Designing a nanobody against a family I36 peptidase inhibitor

A tryptophan in a surface loop is the landmark of this binding site. It belongs to our target, a family I36 peptidase inhibitor from Streptomycetaceae, and the binder is a nanobody. All structures here are computer models, and every effect on binding is predicted from them rather than measured.

Target sequence: MHGFGYKRAAAAAAATAAGLLLGLAPTSASATSGPIAVDRGDSRCTTAGSLCVFETEWFTGRTALYRDVDTDCVTAPYGILANINMTDRPVTFYKNTDCTGPSTTEPAGNLHSWKSLGPMYSFHA

Starting nanobody: QVQLQESGGGLVQPGGSLRLSCAASGRTSGIFATSWFRQAPGKEREFVAVAITRSGVTFYADSVQGRFTVSRDDAKNTVYLQMNSLKPEDTAVYYCAISRDSSLNIRPAYWGQGTQVTVSA

In silico complex, binder last:
Amino acid sequence: MHGFGYKRAAAAAAATAAGLLLGLAPTSASATSGPIAVDRGDSRCTTAGSLCVFETEWFTGRTALYRDVDTDCVTAPYGILANINMTDRPVTFYKNTDCTGPSTTEPAGNLHSWKSLGPMYSFHA
Amino acid sequence: QVQLQESGGGLVQPGGSLRLSCAASGRTSGIFATSWFRQAPGKEREFVAVAITRSGVTFYADSVQGRFTVSRDDAKNTVYLQMNSLKPEDTAVYYCAISRDSSLNIRPAYWGQGTQVTVSA
Repeated sequence: MHGFGYKRAAAAAAATAAGLLLGLAPTSASATSGPIAVDRGDSRCTTAGSLCVFETEWFTGRTALYRDVDTDCVTAPYGILANINMTDRPVTFYKNTDCTGPSTTEPAGNLHSWKSLGPMYSFHA
Repeated sequence: QVQLQESGGGLVQPGGSLRLSCAASGRTSGIFATSWFRQAPGKEREFVAVAITRSGVTFYADSVQGRFTVSRDDAKNTVYLQMNSLKPEDTAVYYCAISRDSSLNIRPAYWGQGTQVTVSA
């Protein structure tokens, strides 16, 4: 069994309009936190605001917990075959790692084990 | 196609235990998951626990983790919720639900009639 090393980092920058700042970068903030590696069956996977993704069918295999998933694309730490979406919004999962390609959307408050779709590699709310 | 009947509720003192039953009848093959929900007076219905049939994986709400246990008797098509160390905040009507699809919506939808659990001194 292999370790983990995946990281999700979001840079936040404040945008301030001063008129003279020709290099002022727009604020980029991602609320998405995670992944946090957890054991399958972790109660945080059913806590409001959480999204858990699972490497294998039927909510098994490596499990990653995310909170506050937003519209910024998240690259999954592995192929996803199941999820628990306890966030308050739909989450769209994609075949490619960059939120492109064939996709499926998981409604808020749903858990789903995908049979025929195969693994998904990225997502956003 | 499937009918669910909850039973086993009652009045119990804090620290006590109850076991709820959810008996399924009709077309019971192919059940993906069985779940428990509860609704206290004046509150929204909330998730309590789910057991995934194929993998046996269970999930519990934080408020009941370590105190409640889901188990299954496949011969009787019955799922149980063992509730230990009960607290007044566990007072609610408890409902079971099943899904035959590979998905289950935790927040709505089809419910049994429910069974009342009351925890008071």

Numbering is sequential along each chain and follows no antibody scheme. Both chains have a Phe59. Target Trp58 and Phe59 meet the binder's first two binding loops, CDR1 and CDR2, while the third, CDR3, runs beside the target strand around Leu111.

Trial 1 combines Phe32Asp in CDR1 with Phe59Met in CDR2. Binder Phe32 rests against target Trp58 and Phe59, and binder Phe59 sits in a pocket of target Gly41, Cys45, Thr46, Phe54, Phe59 and Ile84. Computationally, this variant binds far less favorably than the start. It cannot be placed reliably on the target, perhaps because two aromatic rings are lost and a charge enters a nonpolar patch.

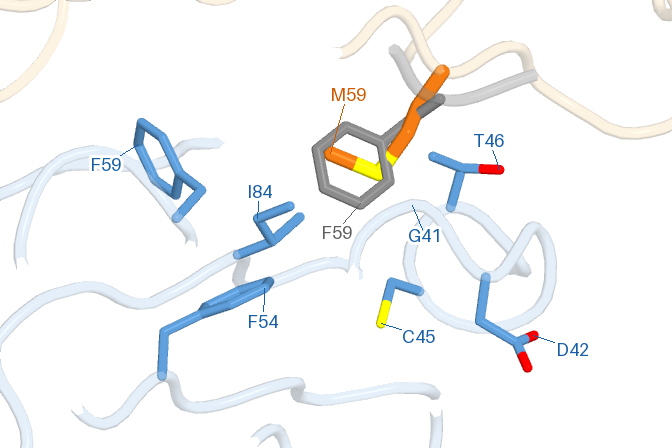
Phe59Met is shown near target Thr46, Phe54, Phe59 and Ile84, with the old side chain gray, the new one orange and target residues blue. The close-ups each come from a single predicted structure, whose polar contacts are dashed; the text goes by what most predictions agree on, which may be fewer bonds.

Trial 2 makes Ser55Asp in CDR2 and Asn105Thr in CDR3. Ser55 touches target Trp58 and hydrogen-bonds to its backbone, while Asn105 hydrogen-bonds to target Asn110. If both are introduced, the predicted verdict is severe impairment. No dependable binding geometry emerges, and disruption of either hydrogen bond could be responsible.

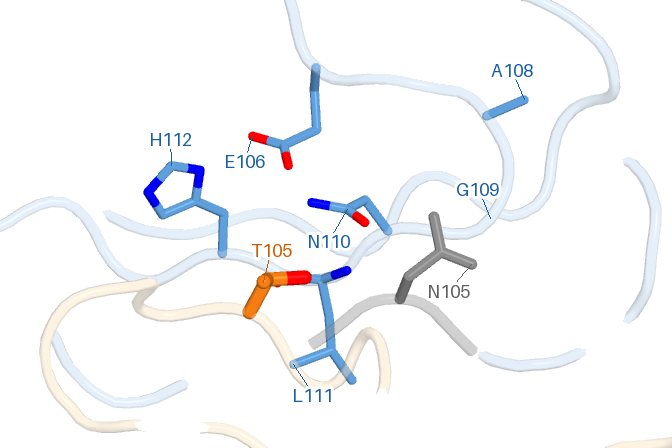
Asn105Thr is overlaid on the earlier pose beside target Gly109, Asn110 and Leu111.

Trial 3 pairs Ile52Met in CDR2 with Arg107Val in CDR3. Ile52 lies against target Trp58 and Phe59, whereas Arg107 has no lasting contact. With these in place, the binder is expected to bind far worse. Its placement is uncertain. Flexible methionine may fit the rings poorly, though Arg107 could also matter indirectly.

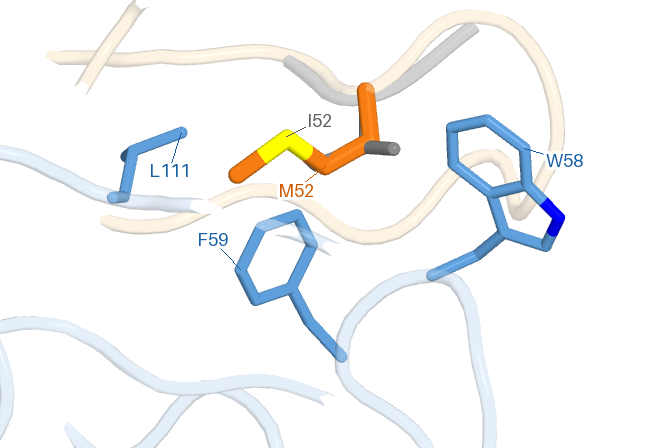
Ile52Met is overlaid on the earlier pose beside target Trp58, Phe59 and Leu111.

Trial 4 brings Val57Gln in CDR2 and Ser102Tyr in CDR3. Val57 touches target Arg40, and Ser102 shares a backbone hydrogen bond with target Ser113. The pair is evaluated for binding, and the computed call is strongly unfavorable. Without a trustworthy model of the complex, contacts cannot explain why.

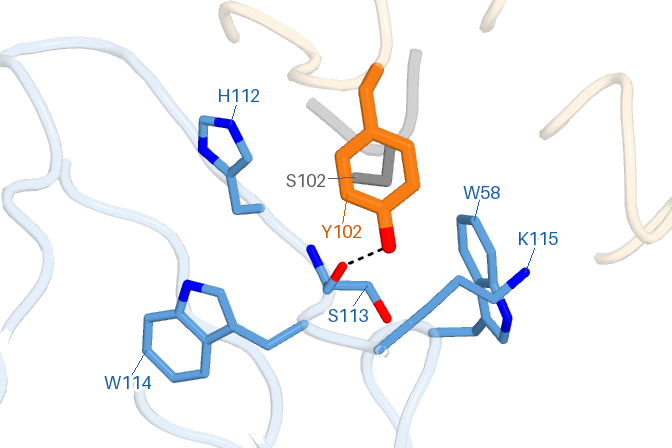
Ser102Tyr is shown with target Trp58, Ser113 and Lys115.

Trial 5 changes neighbours in CDR3 with Ser103Lys and Leu104Phe. Ser103 touches target His112, and Leu104 lies against target Leu111, their backbones hydrogen-bonded. Carrying both, the binder is predicted to attach far less firmly. It finds no clear orientation, possibly because the larger side chains crowd the target strand.

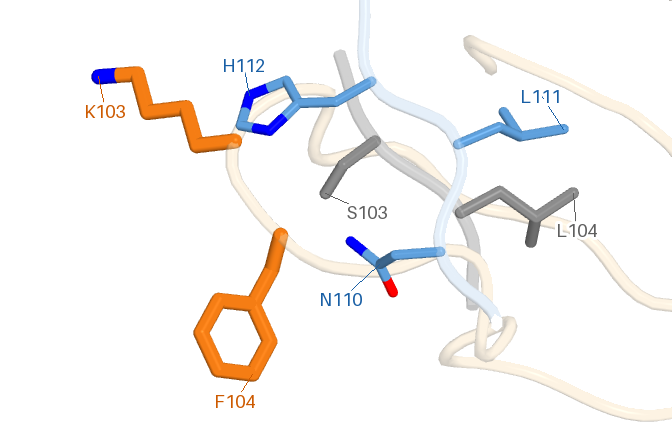
Ser103Lys and Leu104Phe are overlaid on the earlier pose beside target Asn110, Leu111 and His112.

Trial 6 applies Ser102Ile and Leu104Ile to the residues whose backbones pair with target Ser113 and Leu111. With the binder so modified, its predicted affinity falls steeply. The model gives no reliable contacts, leaving it unclear which isoleucine is at fault.

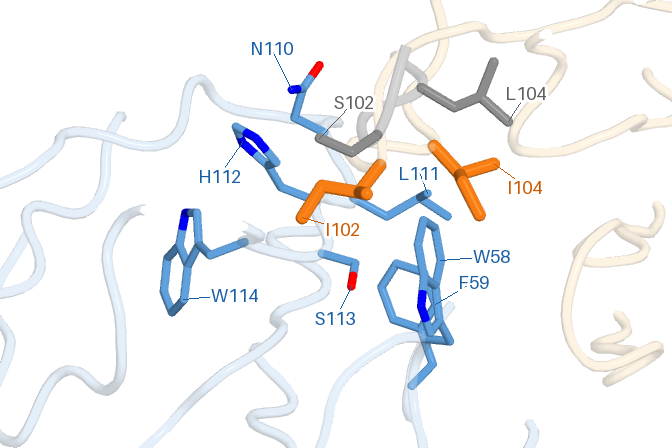
Ser102Ile and Leu104Ile are overlaid on the earlier pose near target Trp58, Leu111 and Ser113.

Trial 7 makes Phe59Trp, at the ring in the target pocket, and Ser103Asn, at the serine beside target His112. Computationally, the variant compares very unfavorably with the start, still the best design so far. Its position is unresolved, and one possibility is that tryptophan's larger ring system suits the pocket poorly.

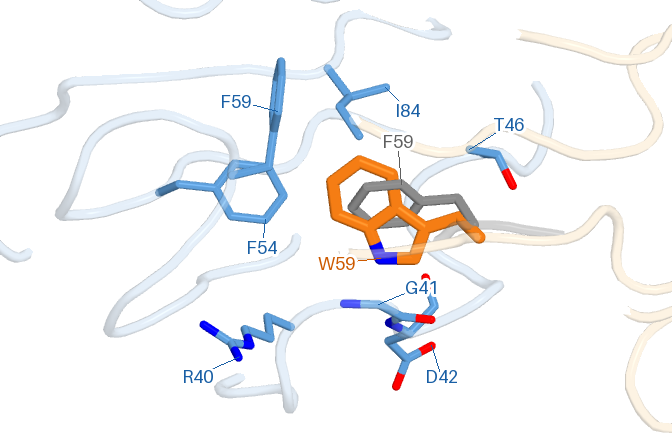
Phe59Trp is overlaid on the earlier pose among target Gly41, Thr46, Phe54 and Ile84.

Trial 8 introduces Arg54Tyr and Ser55Leu in CDR2. Both original residues touch target Trp58, and the serine also bonds to its backbone. The predicted verdict is a large impairment. No convincing complex forms in the model. Leucine has no hydroxyl to offer a hydrogen bond, which may contribute.

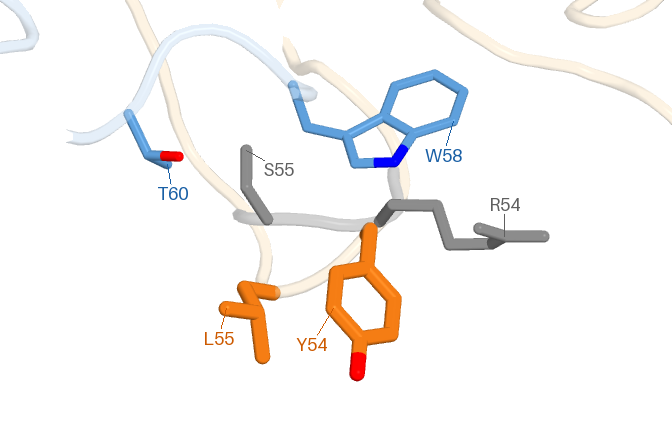
Arg54Tyr and Ser55Leu are overlaid on the earlier pose beside target Trp58 and Thr60.

Trial 9 joins Ser55Gly to Ile106Ser, the latter in CDR3. Ser55 bonds to target Trp58, and Ile106 leans on target Leu111. With these in place, the binder is expected to bind much worse. The pose is uncertain, but trimming both side chains plausibly costs a polar and a hydrophobic contact together.

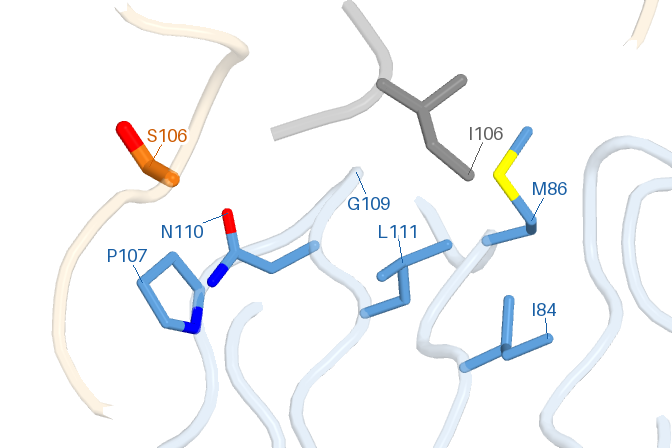
Ile106Ser is overlaid on the earlier pose near target Met86, Gly109 and Leu111.

Trial 10 combines Ser102His with Leu104Ile, again where the binder's backbone pairs with target Ser113 and Leu111. The computed call on binding is strongly favorable. This becomes the best design so far, and both substitutions are carried forward.

His102 keeps the backbone pairing, adds a hydrogen bond to the backbone of target Ser113, and reaches target Trp58 and Lys115. Ile104 preserves leucine's contacts. Elsewhere, binder Phe32 now touches target Ser113, and binder Asn105 meets target Gly109 and bonds to the backbone of target Ala108. This variant differs from trial 6 only at position 102, so histidine is clearly preferred to isoleucine there, probably because its compact ring can both pack and hydrogen-bond. Whether Leu104Ile itself helps is unknown.

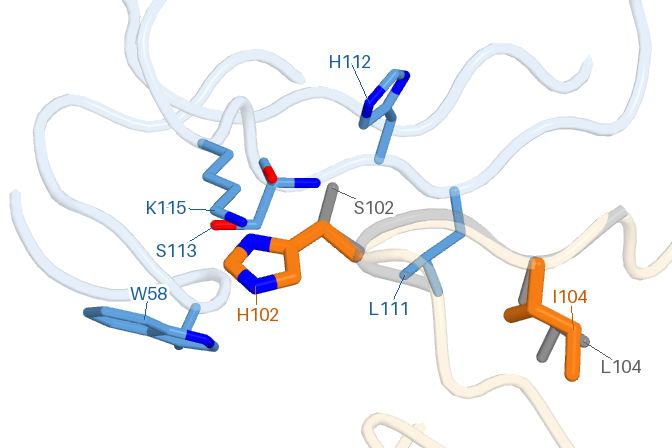
Ser102His and Leu104Ile are shown with target Trp58, Leu111, Ser113 and Lys115.

Trial 11 makes Phe59Gly and Ser103Gly, at the residues that occupy the target pocket and touch target His112. Carrying both, the binder is predicted to attach far less firmly than the best design so far. It has no well-defined placement. Glycine would leave the pocket empty and may also loosen the loops.

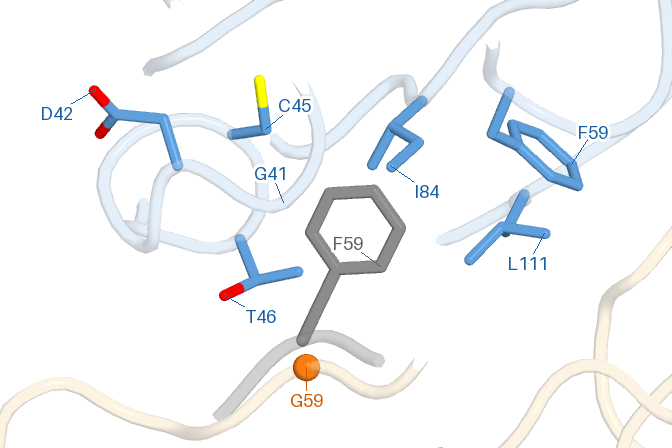
Phe59Gly is overlaid on the earlier pose among target Cys45, Thr46, Phe59 and Ile84.

Trial 12 pairs Phe32Met with Ile106Leu. At this stage Phe32 touches target Trp58, Phe59 and Ser113, while Ile106 touches target Thr46 and Met86 and shares a backbone hydrogen bond with target Gly109. Through these substitutions, predicted affinity rises. Both are kept in the new best design so far.

Met32 contacts only target Trp58. Leu106 retains target Met86 and the Gly109 bond, and exchanges target Thr46 for Leu111. Binder Ser103 gains a hydrogen bond to target Asn110, and binder Asp62 and His102 settle against target Thr47 and Ser113, respectively. However, His102 loses its extra hydrogen bond and Asn105 its recently gained contacts. Better hydrophobic fit along the strand may outweigh these losses, but neither substitution can be credited alone.

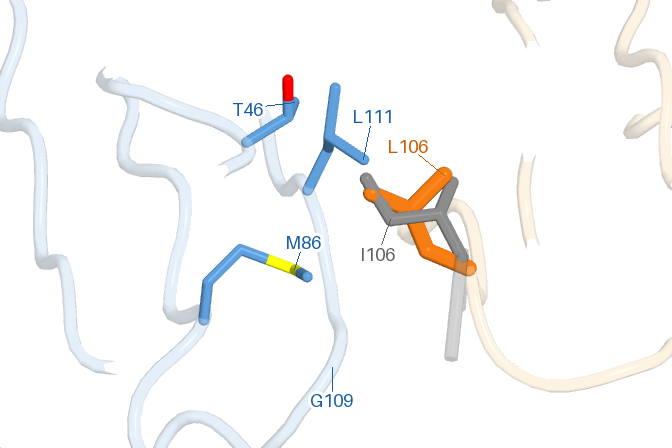
Ile106Leu is shown with target Thr46, Met86, Gly109 and Leu111.

Trial 13 makes Ile52Val and Phe59Leu. Ile52 touches target Trp58 and Phe59, and binder Phe59 fills its pocket, which now includes target Leu111. Computationally, the variant binds far less favorably than the best design so far. Val52 keeps both aromatic partners, but Leu59 reaches only target Gly41 and Thr46. Lost contact with the pocket's hydrophobic lining is the likelier cause.

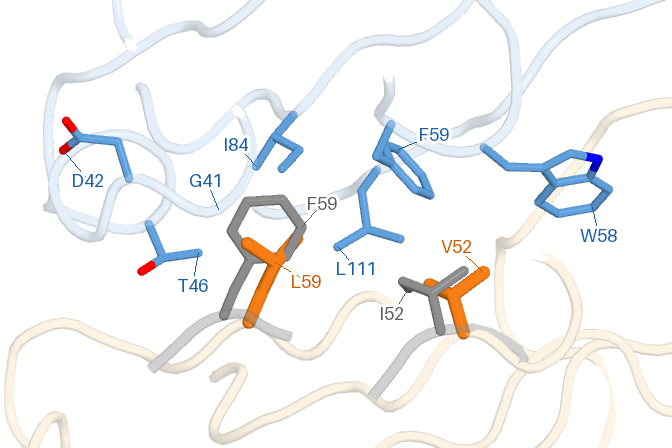
Ile52Val and Phe59Leu are shown with target Gly41, Thr46, Trp58 and Phe59.

Trial 14 introduces Met32Leu and Ile52Leu. Both original residues touch target Trp58, and Ile52 also meets target Phe59. If these are introduced, the predicted verdict is severe impairment. The binder cannot be positioned with confidence. Both substitutions preserve hydrophobicity, which suggests that shape matters beside these rings.

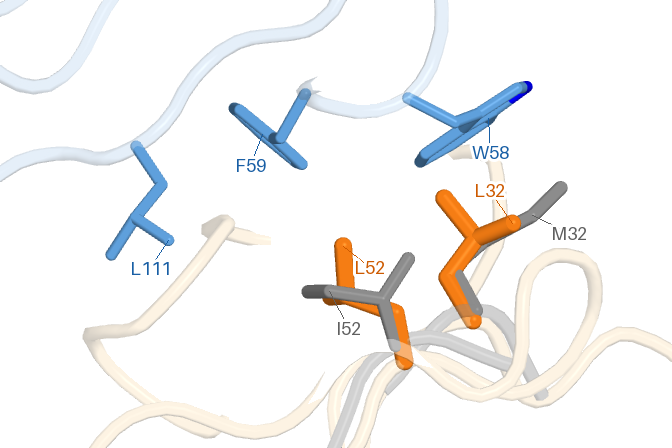
Met32Leu and Ile52Leu are overlaid on the earlier pose beside target Trp58, Phe59 and Leu111.

Trial 15 combines Phe59Trp, in the pocket, with Asn105Val, at a residue that now only grazes target Gly109 and Asn110. With both in place, the binder is expected to bind far worse. Trp59 keeps much of the pocket but loses target Cys45 and Leu111. Val105 lies against target Leu111 and takes over its backbone bond from binder Ile104, while binder Ser103 and Leu106 lose their bonds to target Asn110 and Gly109. CDR3 appears to slip along the strand, which may explain the decline.

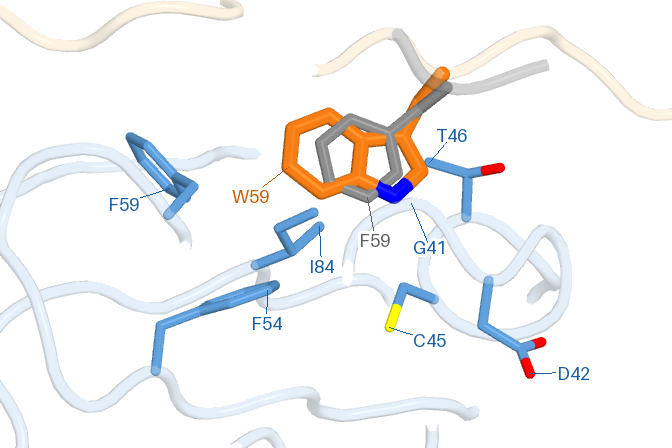
Phe59Trp is shown with target Cys45, Thr46, Phe54, Phe59 and Ile84.

Trial 16 makes Ser55Asp and His102Pro. Ser55 bonds to the backbone of target Trp58, and His102 touches target Trp58, Ser113 and Lys115. On evaluation, the computed call is strongly unfavorable. Asp55 loses the hydrogen bond and merely brushes target Arg40, Glu57, Trp58 and Thr60. Pro102 keeps target Trp58 and the backbone bond to Ser113, but no longer nestles against Ser113 or Lys115. Binder Phe59 also loses target Leu111. These losses could all contribute, as could repulsion between Asp55 and target Glu57.

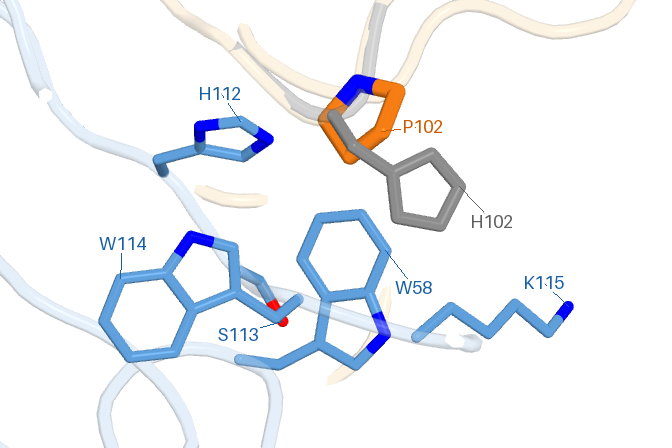
His102Pro is shown with target Trp58, Ser113 and Lys115.

Trial 17 pairs Phe59Ser with Asn105Gln, changing the pocket ring and the light contact with target Gly109 and Asn110. Carrying both, the binder is predicted to attach much less firmly. No reliable arrangement is found, and a small polar serine is probably a poor match for the largely hydrophobic pocket.

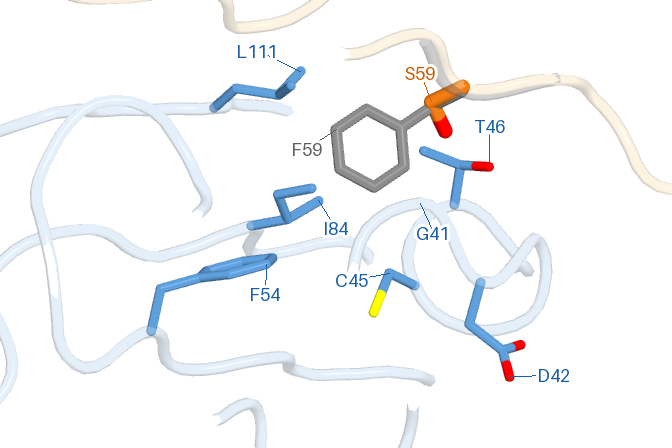
Phe59Ser is overlaid on the earlier pose among target Thr46, Phe54, Ile84 and Leu111.

The best design overall comes from trial 12 and carries Phe32Met, Ser102His, Leu104Ile and Ile106Leu. Its interface is modelled with confidence, and it is predicted to bind far better than the start.

Final nanobody: QVQLQESGGGLVQPGGSLRLSCAASGRTSGIMATSWFRQAPGKEREFVAVAITRSGVTFYADSVQGRFTVSRDDAKNTVYLQMNSLKPEDTAVYYCAISRDHSINLRPAYWGQGTQVTVSA

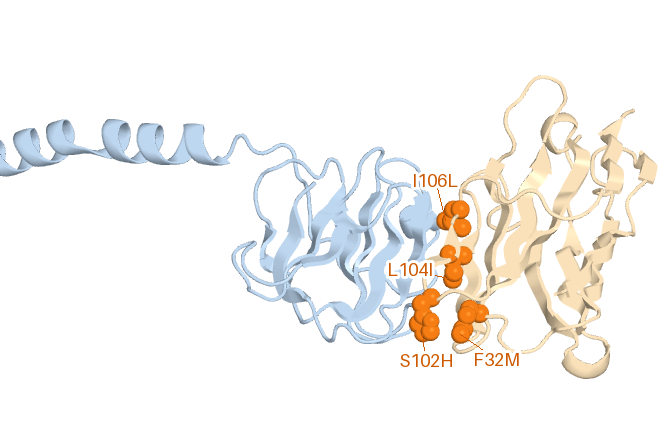
The final complex shows the target in pale blue and the binder in pale orange, with the side chains from Phe32Met, Ser102His, Leu104Ile and Ile106Leu as orange spheres.

What does this target want? Every trial changes two residues, so preferences at single positions are mostly inferences. The predictions favor phenylalanine at binder position 59, in the pocket lined by target Phe54, Phe59 and Ile84. Variants with methionine, leucine, tryptophan, glycine or serine there all fare far worse. Around target Trp58, they favor a hydrophobic methionine at binder position 32, isoleucine at 52, and a small hydrogen-bonding serine at 55.

Along the target strand from Gly109 to Ser113, the predictions favor a CDR3 that keeps its backbone hydrogen bonds, with histidine's polar ring at 102, a small serine at 103, and aliphatic isoleucine and leucine at 104 and 106. They argue against acidic residues beside target Trp58, against resizing the pocket phenylalanine, and against substitutions that shift the alignment of CDR3 with the strand.